Student: The starting design is an antibody Fv: VH: EVQLVESGGGLVQPGRSLTLSCGASGFTFSKYFMHWVRQAPGKGLEWVSGIFQGGYYKGYADSVKGRFIISRDNAKNSLYLHMRSLTAEDTALYYCAKIEFSFDSADFKIDYWGQGTLVTVSS VL: QSVLTQPPSVSAAPGQKVAISCSGSTSNIGLFAVSWYQQFPGTAPKLLLYDNNKRPSGIPDRFSGSKSGTSATLGITGLQTGDEAVYFCSTLDDSTNRLLFGGGTKLTVL

Its target is a STAS domain-containing protein from Streptomyces: MPPLYTDALLRIWHTADPPGLRLAGQVDMTNQSALMHHLLAVDAPPDDITLDLTEVTFFSFASLHALAAFAQALGPVQRLILHTRTPVIADMLLACGWNRPELPLTLLEEIPDD

The predicted pose of the binder on its target:
Amino acid sequence: MPPLYTDALLRIWHTADPPGLRLAGQVDMTNQSALMHHLLAVDAPPDDITLDLTEVTFFSFASLHALAAFAQALGPVQRLILHTRTPVIADMLLACGWNRPELPLTLLEEIPDD
Amino acid sequence: EVQLVESGGGLVQPGRSLTLSCGASGFTFSKYFMHWVRQAPGKGLEWVSGIFQGGYYKGYADSVKGRFIISRDNAKNSLYLHMRSLTAEDTALYYCAKIEFSFDSADFKIDYWGQGTLVTVSS
Amino acid sequence: QSVLTQPPSVSAAPGQKVAISCSGSTSNIGLFAVSWYQQFPGTAPKLLLYDNNKRPSGIPDRFSGSKSGTSATLGITGLQTGDEAVYFCSTLDDSTNRLLFGGGTKLTVL
Repeated sequence: MPPLYTDALLRIWHTADPPGLRLAGQVDMTNQSALMHHLLAVDAPPDDITLDLTEVTFFSFASLHALAAFAQALGPVQRLILHTRTPVIADMLLACGWNRPELPLTLLEEIPDD
Repeated sequence: EVQLVESGGGLVQPGRSLTLSCGASGFTFSKYFMHWVRQAPGKGLEWVSGIFQGGYYKGYADSVKGRFIISRDNAKNSLYLHMRSLTAEDTALYYCAKIEFSFDSADFKIDYWGQGTLVTVSS
Repeated sequence: QSVLTQPPSVSAAPGQKVAISCSGSTSNIGLFAVSWYQQFPGTAPKLLLYDNNKRPSGIPDRFSGSKSGTSATLGITGLQTGDEAVYFCSTLDDSTNRLLFGGGTKLTVL
């Protein structure tokens, strides 16, 4: 289980089922290009791409914008699925206007009861 | 007409707590970010804290993190700043600020400011 | 270390022009639009420019803005004594998601 990418802030792993990536740490402009590089390399068609954010502690606005742009460039049958355990990403998407129904981006929230 | 009215400021001793309120009217409060920005006497503007529409994404300046808690009640059109462990460095005029932000245009502005509520921390 | 740097003061005679600089970094001015605020003594700040160079209703066109790379500039032409104020730049910082203000520039019109 070695990561595809590691820096001082972020680690990225490949995931196969569902196809996508798992992230741990902080995402900002210093590692945004690496994230996009590995997202583009995900071999998922015709399946959706899942980005597991459950171990992400910080997500910058510019990096979230890059994810939304990536989603908008997906083909007509694919979606980007963001898996989270807090309502924070939903609040950020709402604030940014990136929760629009025409954007092929889906938020999967697993909010703990406690 | 958009109005932001801060209240709850006053003279407090160091180490005490204080809660500021901002009442909002003239716009749909639940659709907008809200911020607290402060200005010490004779000094510049310092962003203190911000809160997104849902009340889950919150940000704090390093100088207040762990001591201040921002919150909002969208049903009451109200923004709050709960301040604990106050020090003399917290003495300032505290402004409530309405934010308009669009990632599509990379546009970010404070289009309306309240008149501020003064907090003085002195023994 | 995301800081917006402004000169502490500038001055010029009535009718002349000034430029007020705001220096930032790739994580702030390099990514996000810049706003400018005008503050007269004893009053709240007010929005002067947004989206780098756009004026809200009621702001005359002798106030202008530009951005290049990691720096922004507020230009004021046809200076009037009523322009004496403190001017602040502001933008978002991507490394922290925080709102930044410059230290402010006091404009004196002599």

How do they sit together?

Tutor: Every structure and outcome here is a computed prediction, untested by experiment. Numbering runs sequentially along each chain, and binder residues are marked VH or VL.

In CDR-H2, VH F52, Y56 and Y57 cover a helical patch including target V88, D91, M92 and A95, while the loop's backbone hydrogen-bonds to that D91. VH F103 reaches target C96 and W98. VL F32, L92 and N97 gather around target F61, and VL D94 and N97 hydrogen-bond to the nearby target backbone.

Student: Trial 1 makes VH G54->R and VH Y57->E, both in CDR-H2. What happens?

Tutor: Binding is expected to stay about the same. VH R54 forms salt bridges with target D91 and E109, but VH E57 keeps only the tyrosine's contact with target V88, and the loop loses backbone bonds to target D91. Gains and losses may cancel. The starting design remains the current lead.

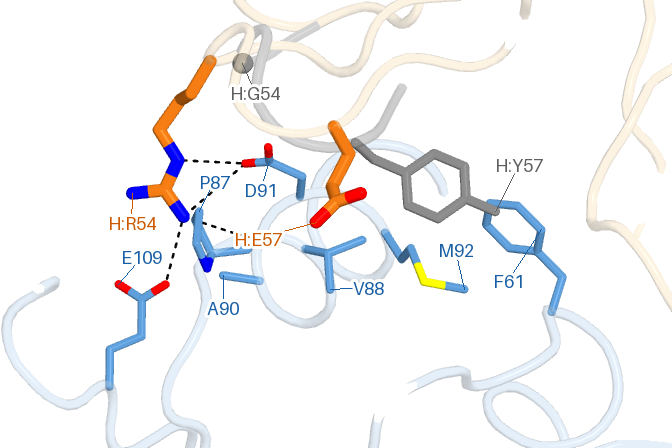
VH G54->R and VH Y57->E, with old side chains gray, new ones orange, and target residues including V88, D91 and E109 blue. Here and below, any dashes link polar atoms that lie close in one sampled model; only those that persist from model to model count as bonds in the text.

Student: What about VL S95->G and VL T96->D, in CDR-L3?

Tutor: This is expected to be a weaker binder. Both positions only graze target F58 before and after, so the contacts don't explain the drop.

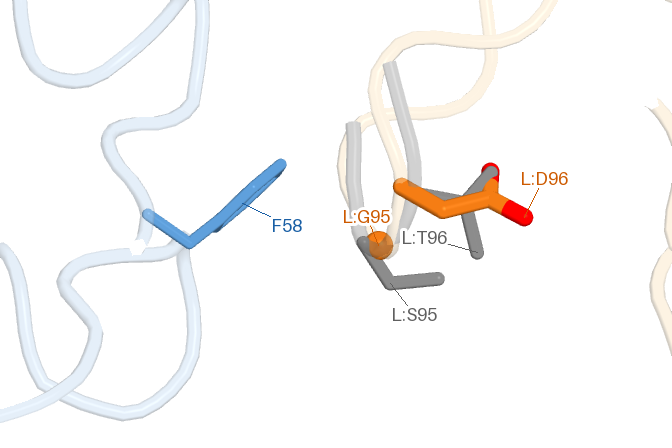
VL S95->G and VL T96->D beside target F58.

Student: And VH Y56->F in CDR-H2 with VL T26->D in CDR-L1?

Tutor: Expected binding is essentially unchanged. Phenylalanine preserves the tyrosine's contacts with target P87, V88 and D91, suggesting the hydroxyl is dispensable. VL position 26 merely brushes target M29 either way.

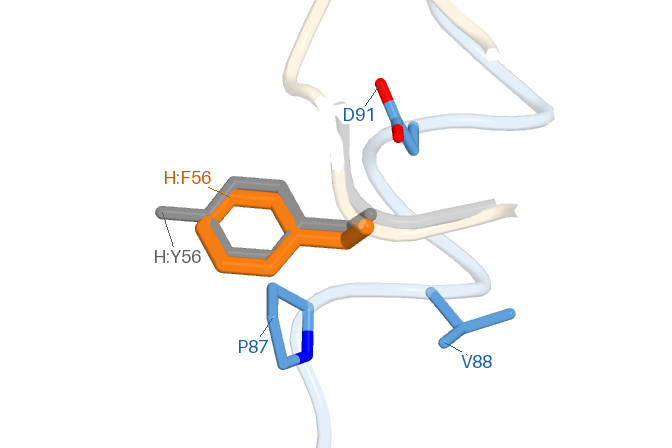
VH Y56->F with target P87, V88 and D91.

Student: Trial 4 pairs VH Y57->K with VL D94->S in CDR-L3. How does it fare?

Tutor: It is expected to be a far weaker binder. VH Y57 lies against target V88, D91 and M92 in the current lead, while VL D94 hydrogen-bonds to target S60 and the backbone of M29 and A62. The variant cannot be placed reliably, so its contacts are unknown. Serine may be too short to sustain that network, but either edit could be responsible.

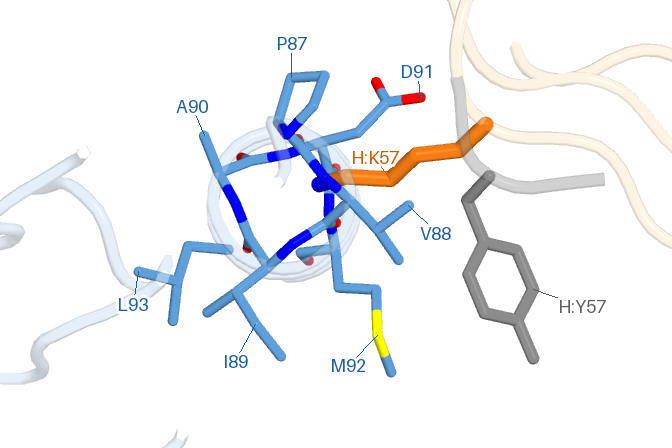
VH Y57->K, overlaid on the earlier design's pose, near target V88, D91 and M92.

Student: What comes of VH F52->Y in CDR-H2 with VL L92->F in CDR-L3?

Tutor: A weaker binder is expected. Both positions still touch target F61, but VH Y52 lacks the old contact with target D91, and VL D94 trades a backbone partner, target M29, for F61. Added bulk may shift CDR-L3, though neither edit is isolated.

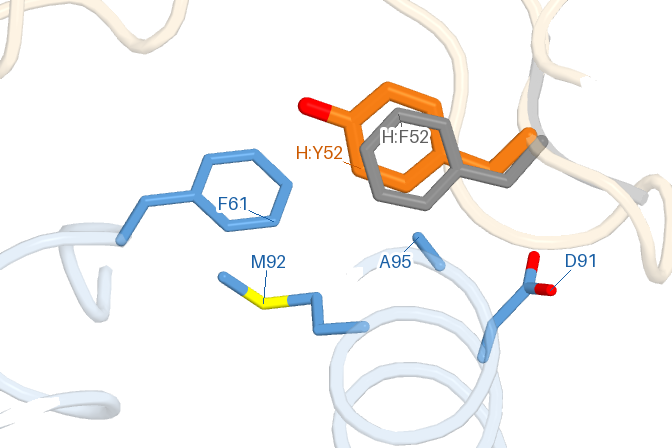
VH F52->Y among target F61, D91, M92 and A95.

Student: And VL F32->Y alone, in CDR-L1?

Tutor: That is expected to be a stronger binder, and it becomes the current lead. The ring still rests on target F61 and A62, and the residue now hydrogen-bonds to the backbone of A62. VL D94 gives up its own bond there and settles against target M29, near the like-charged D28. The hydroxyl probably helps by adding a polar anchor without sacrificing packing.

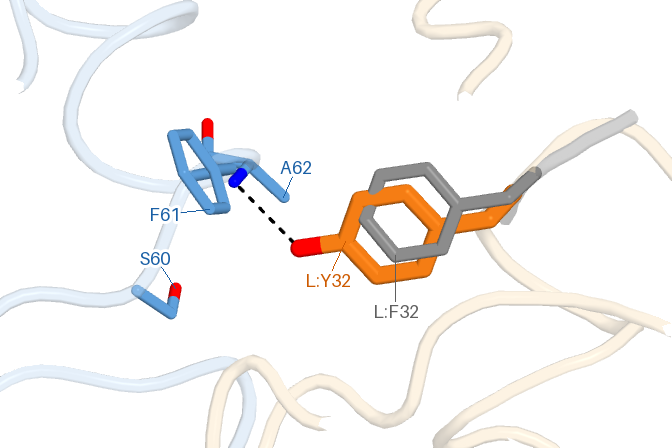
VL F32->Y with target S60, F61 and A62.

Student: Trial 7 is VH Q53->P, in CDR-H2. What does it do?

Tutor: It is expected to bind about as well, so the current lead stands. Proline touches target L94 and A95 just as glutamine does, suggesting the amide contributes little in this pose.

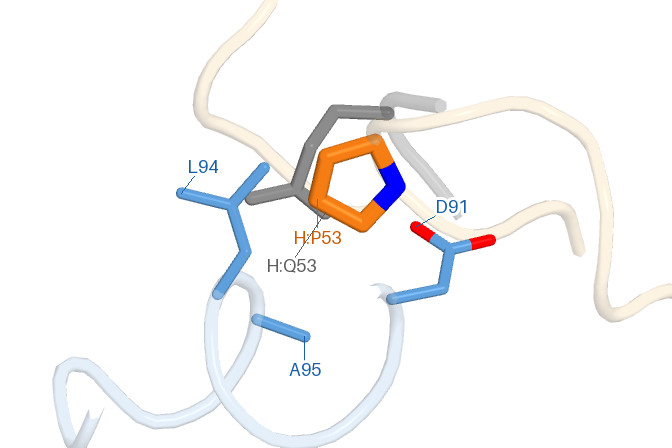
VH Q53->P near target D91, L94 and A95.

Student: How about VH Q53->E with VL S95->P?

Tutor: This pair is expected to give a much weaker binder. VH E53 loses contact with target L94 and puts a negative charge near target D91. Repulsion is plausible, since uncharged proline is tolerated there. However, VL P95, though scarcely touching the target, could also distort its loop.

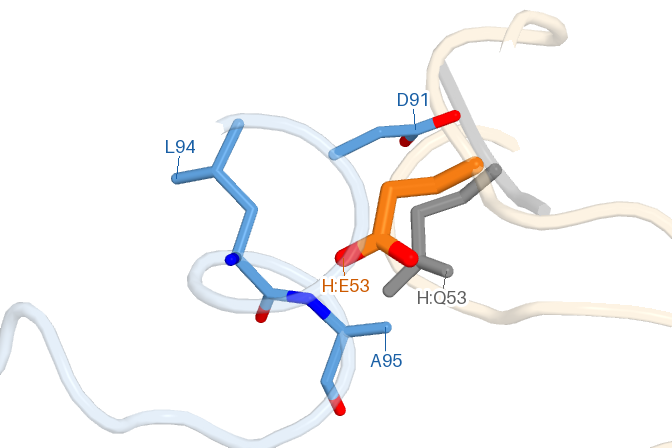
VH Q53->E near target D91, L94 and A95.

Student: What does VH F103->L do in CDR-H3?

Tutor: It leaves expected binding much the same. Phenylalanine meets target W98 and R100 in the current lead, whereas leucine meets target C96 and W98. A hydrophobic side chain without a ring seems sufficient.

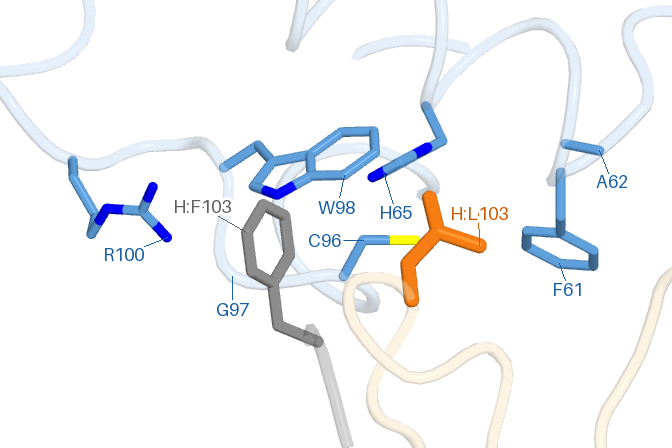
VH F103->L with target C96, W98 and R100.

Student: Trial 10 combines VL L92->W and VL S95->G. What is the outcome?

Tutor: A far weaker binder is expected. Tryptophan still touches target F61, but VL L31 and D94 lose interactions with target M29, and VH F103 picks up new contacts. The large ring may push the binder out of position, which would fit the earlier drop with VL F92. Still, VL G95 also appears in an earlier setback, so the blame is uncertain.

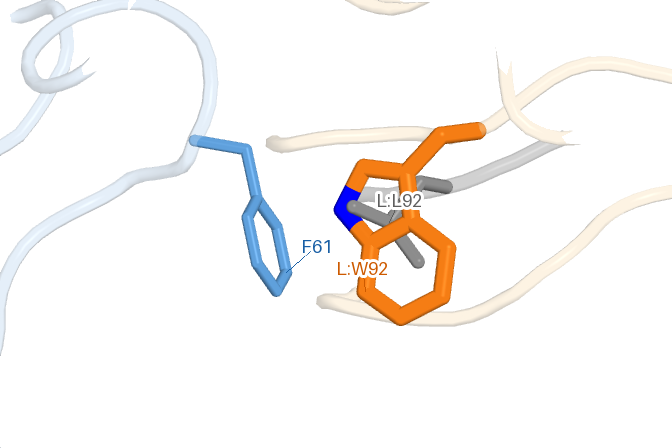
VL L92->W beside target F61.

Student: And VH F52->Y with VH A106->L, in CDR-H2 and CDR-H3?

Tutor: This is expected to be a stronger binder, and both edits join the current lead. Where alanine makes no lasting contact, VH L106 reaches target F61, A62 and H65. VH F33 and F101 also close onto target F61. VH Y52 keeps target F61 and M92 but loses D91 and A95. Leucine filling a hydrophobic gap is a plausible explanation, although neither edit is tried alone.

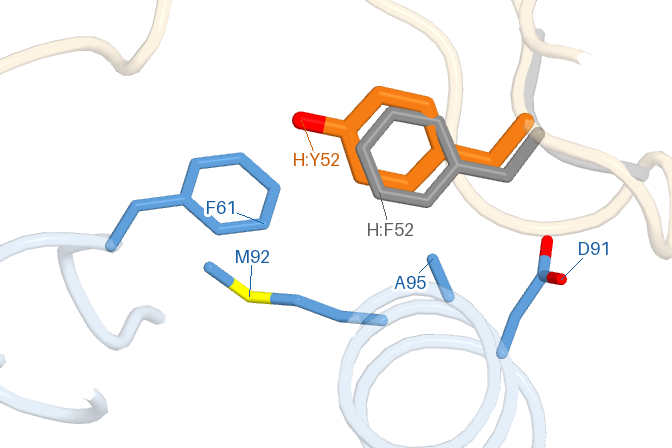
VH F52->Y with target F61, D91, M92 and A95.

Student: What about VL Y32->F with VL N97->D in CDR-L3?

Tutor: The result is expected to be a weaker binder. VL F32 loses the packing and hydrogen bond at target A62. VL D97 keeps the bond to target F61's backbone but loses that to F59. Each edit removes a side-chain hydrogen-bond donor, which probably matters when facing backbone carbonyls.

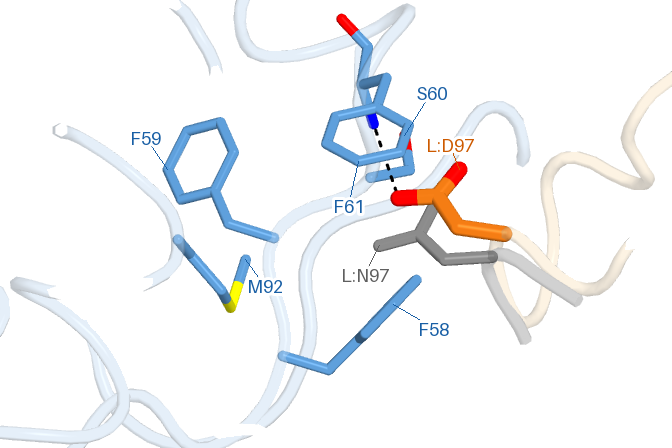
VL N97->D with target F58, F59, S60 and F61.

Student: Trial 13 makes VH G54->R with VL D93->E in CDR-L3. How does that go?

Tutor: A stronger binder is expected, and the current lead takes both edits. Arginine replaces glycine's backbone bond to target D91 with salt bridges to target D91 and E109, plus a hydrogen bond to the backbone of P87. VH Q53 gains a bond to target D91 as VH Y56 loses one. VL position 93 has no consistent target contact either way.

Charge pairing seems the likely benefit, but it isn't isolated. The same arginine brings no net gain in trial 1, with a different partner edit and background.

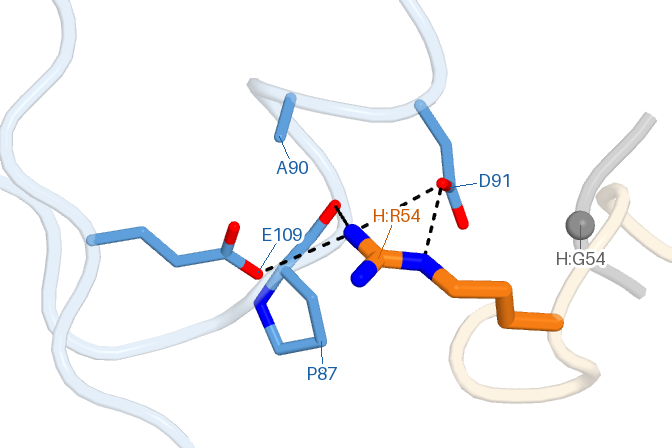
VH G54->R with target P87, D91 and E109.

Student: What happens with VH F101->A, in CDR-H3?

Tutor: It is expected to be a comparable binder. Alanine retains contact with target C96 while giving up F61 and A95. Other binder residues cover those two, which may make the ring redundant.

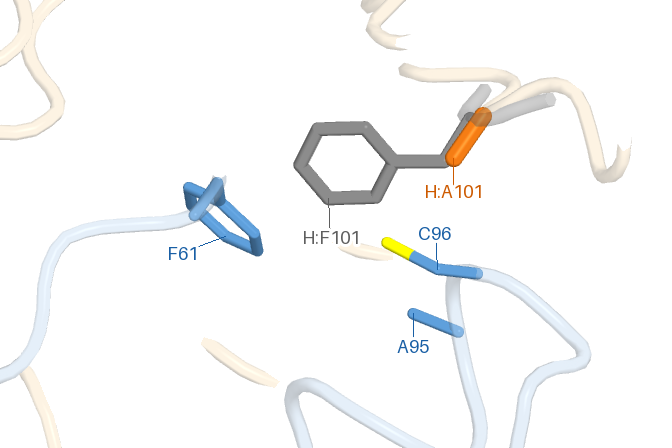
VH F101->A near target F61, A95 and C96.

Student: And VH Y57->D with VH F101->M?

Tutor: Again, little change in binding is expected, and the current lead stays. Aspartate keeps the tyrosine's contact with target V88 and adds a hydrogen bond to its backbone. Methionine touches target A95 but lets go of F61 and C96. Neither position appears to need a ring in this background.

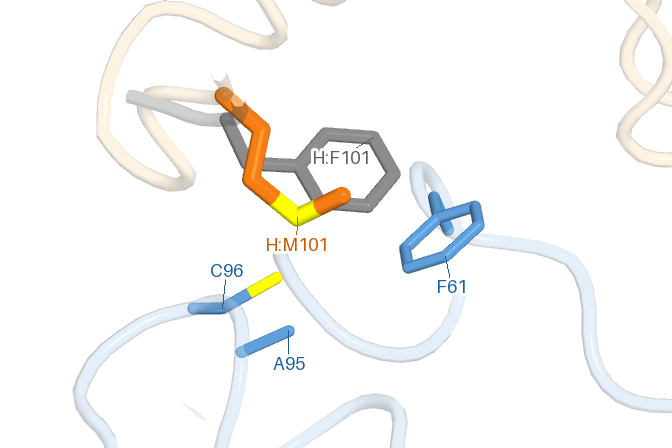
VH F101->M near target F61, A95 and C96.

Student: What about VH Y52->A with VL N97->F?

Tutor: That is expected to be a much weaker binder. Alanine abandons the tyrosine's packing against target F61, V88 and M92, only skimming D91. Phenylalanine loses the asparagine's bonds to the backbone of target F59 and F61 and hardly reaches F58. Losing both grips around target F61 probably explains the fall, though their shares can't be separated.

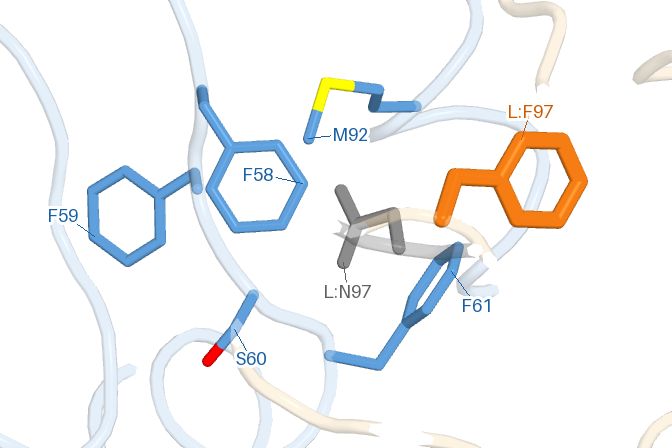
VL N97->F with target F58, F59, S60 and F61.

Student: Which design comes out best overall?

Tutor: The one from trial 13, carrying VH F52->Y, VH G54->R, VH A106->L, VL F32->Y and VL D93->E. It is expected to be a far stronger binder than the starting design, and its interface is confidently predicted.

Its sequences are: VH: EVQLVESGGGLVQPGRSLTLSCGASGFTFSKYFMHWVRQAPGKGLEWVSGIYQRGYYKGYADSVKGRFIISRDNAKNSLYLHMRSLTAEDTALYYCAKIEFSFDSLDFKIDYWGQGTLVTVSS VL: QSVLTQPPSVSAAPGQKVAISCSGSTSNIGLYAVSWYQQFPGTAPKLLLYDNNKRPSGIPDRFSGSKSGTSATLGITGLQTGDEAVYFCSTLEDSTNRLLFGGGTKLTVL

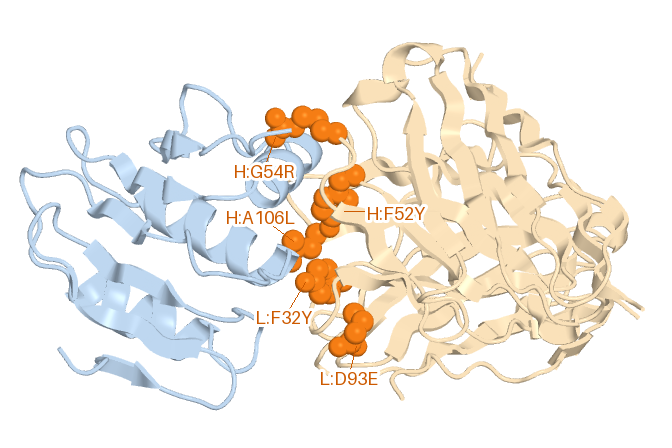
The whole final complex, with the target pale blue, the binder pale orange and side chains that differ from the start as orange spheres.

Student: So what does this target want from a binder?

Tutor: The predictions favor a snug hydrophobic surround for target F61, with aromatic rings at VH 52 and VL 32 and leucines at VH 106 and VL 92. Around it, they favor side chains that hydrogen-bond to the target backbone: VL Y32 to A62, VL D94 to M29, and VL N97 to F59 and F61. Arginine at VH 54 appears to suit the acidic target pair D91 and E109. VH 56, 101 and 103 tolerate the nonpolar replacements tried.

The predictions argue against large rings at VL 92, a negative charge at VH 53, shrinking VH 52, and stripping the hydrogen bonds from VL 32, 94 or 97. Lysine at VH 57 and glycine or proline at VL 95 are also suspect. These warnings come mostly from paired edits, so each remains an inference.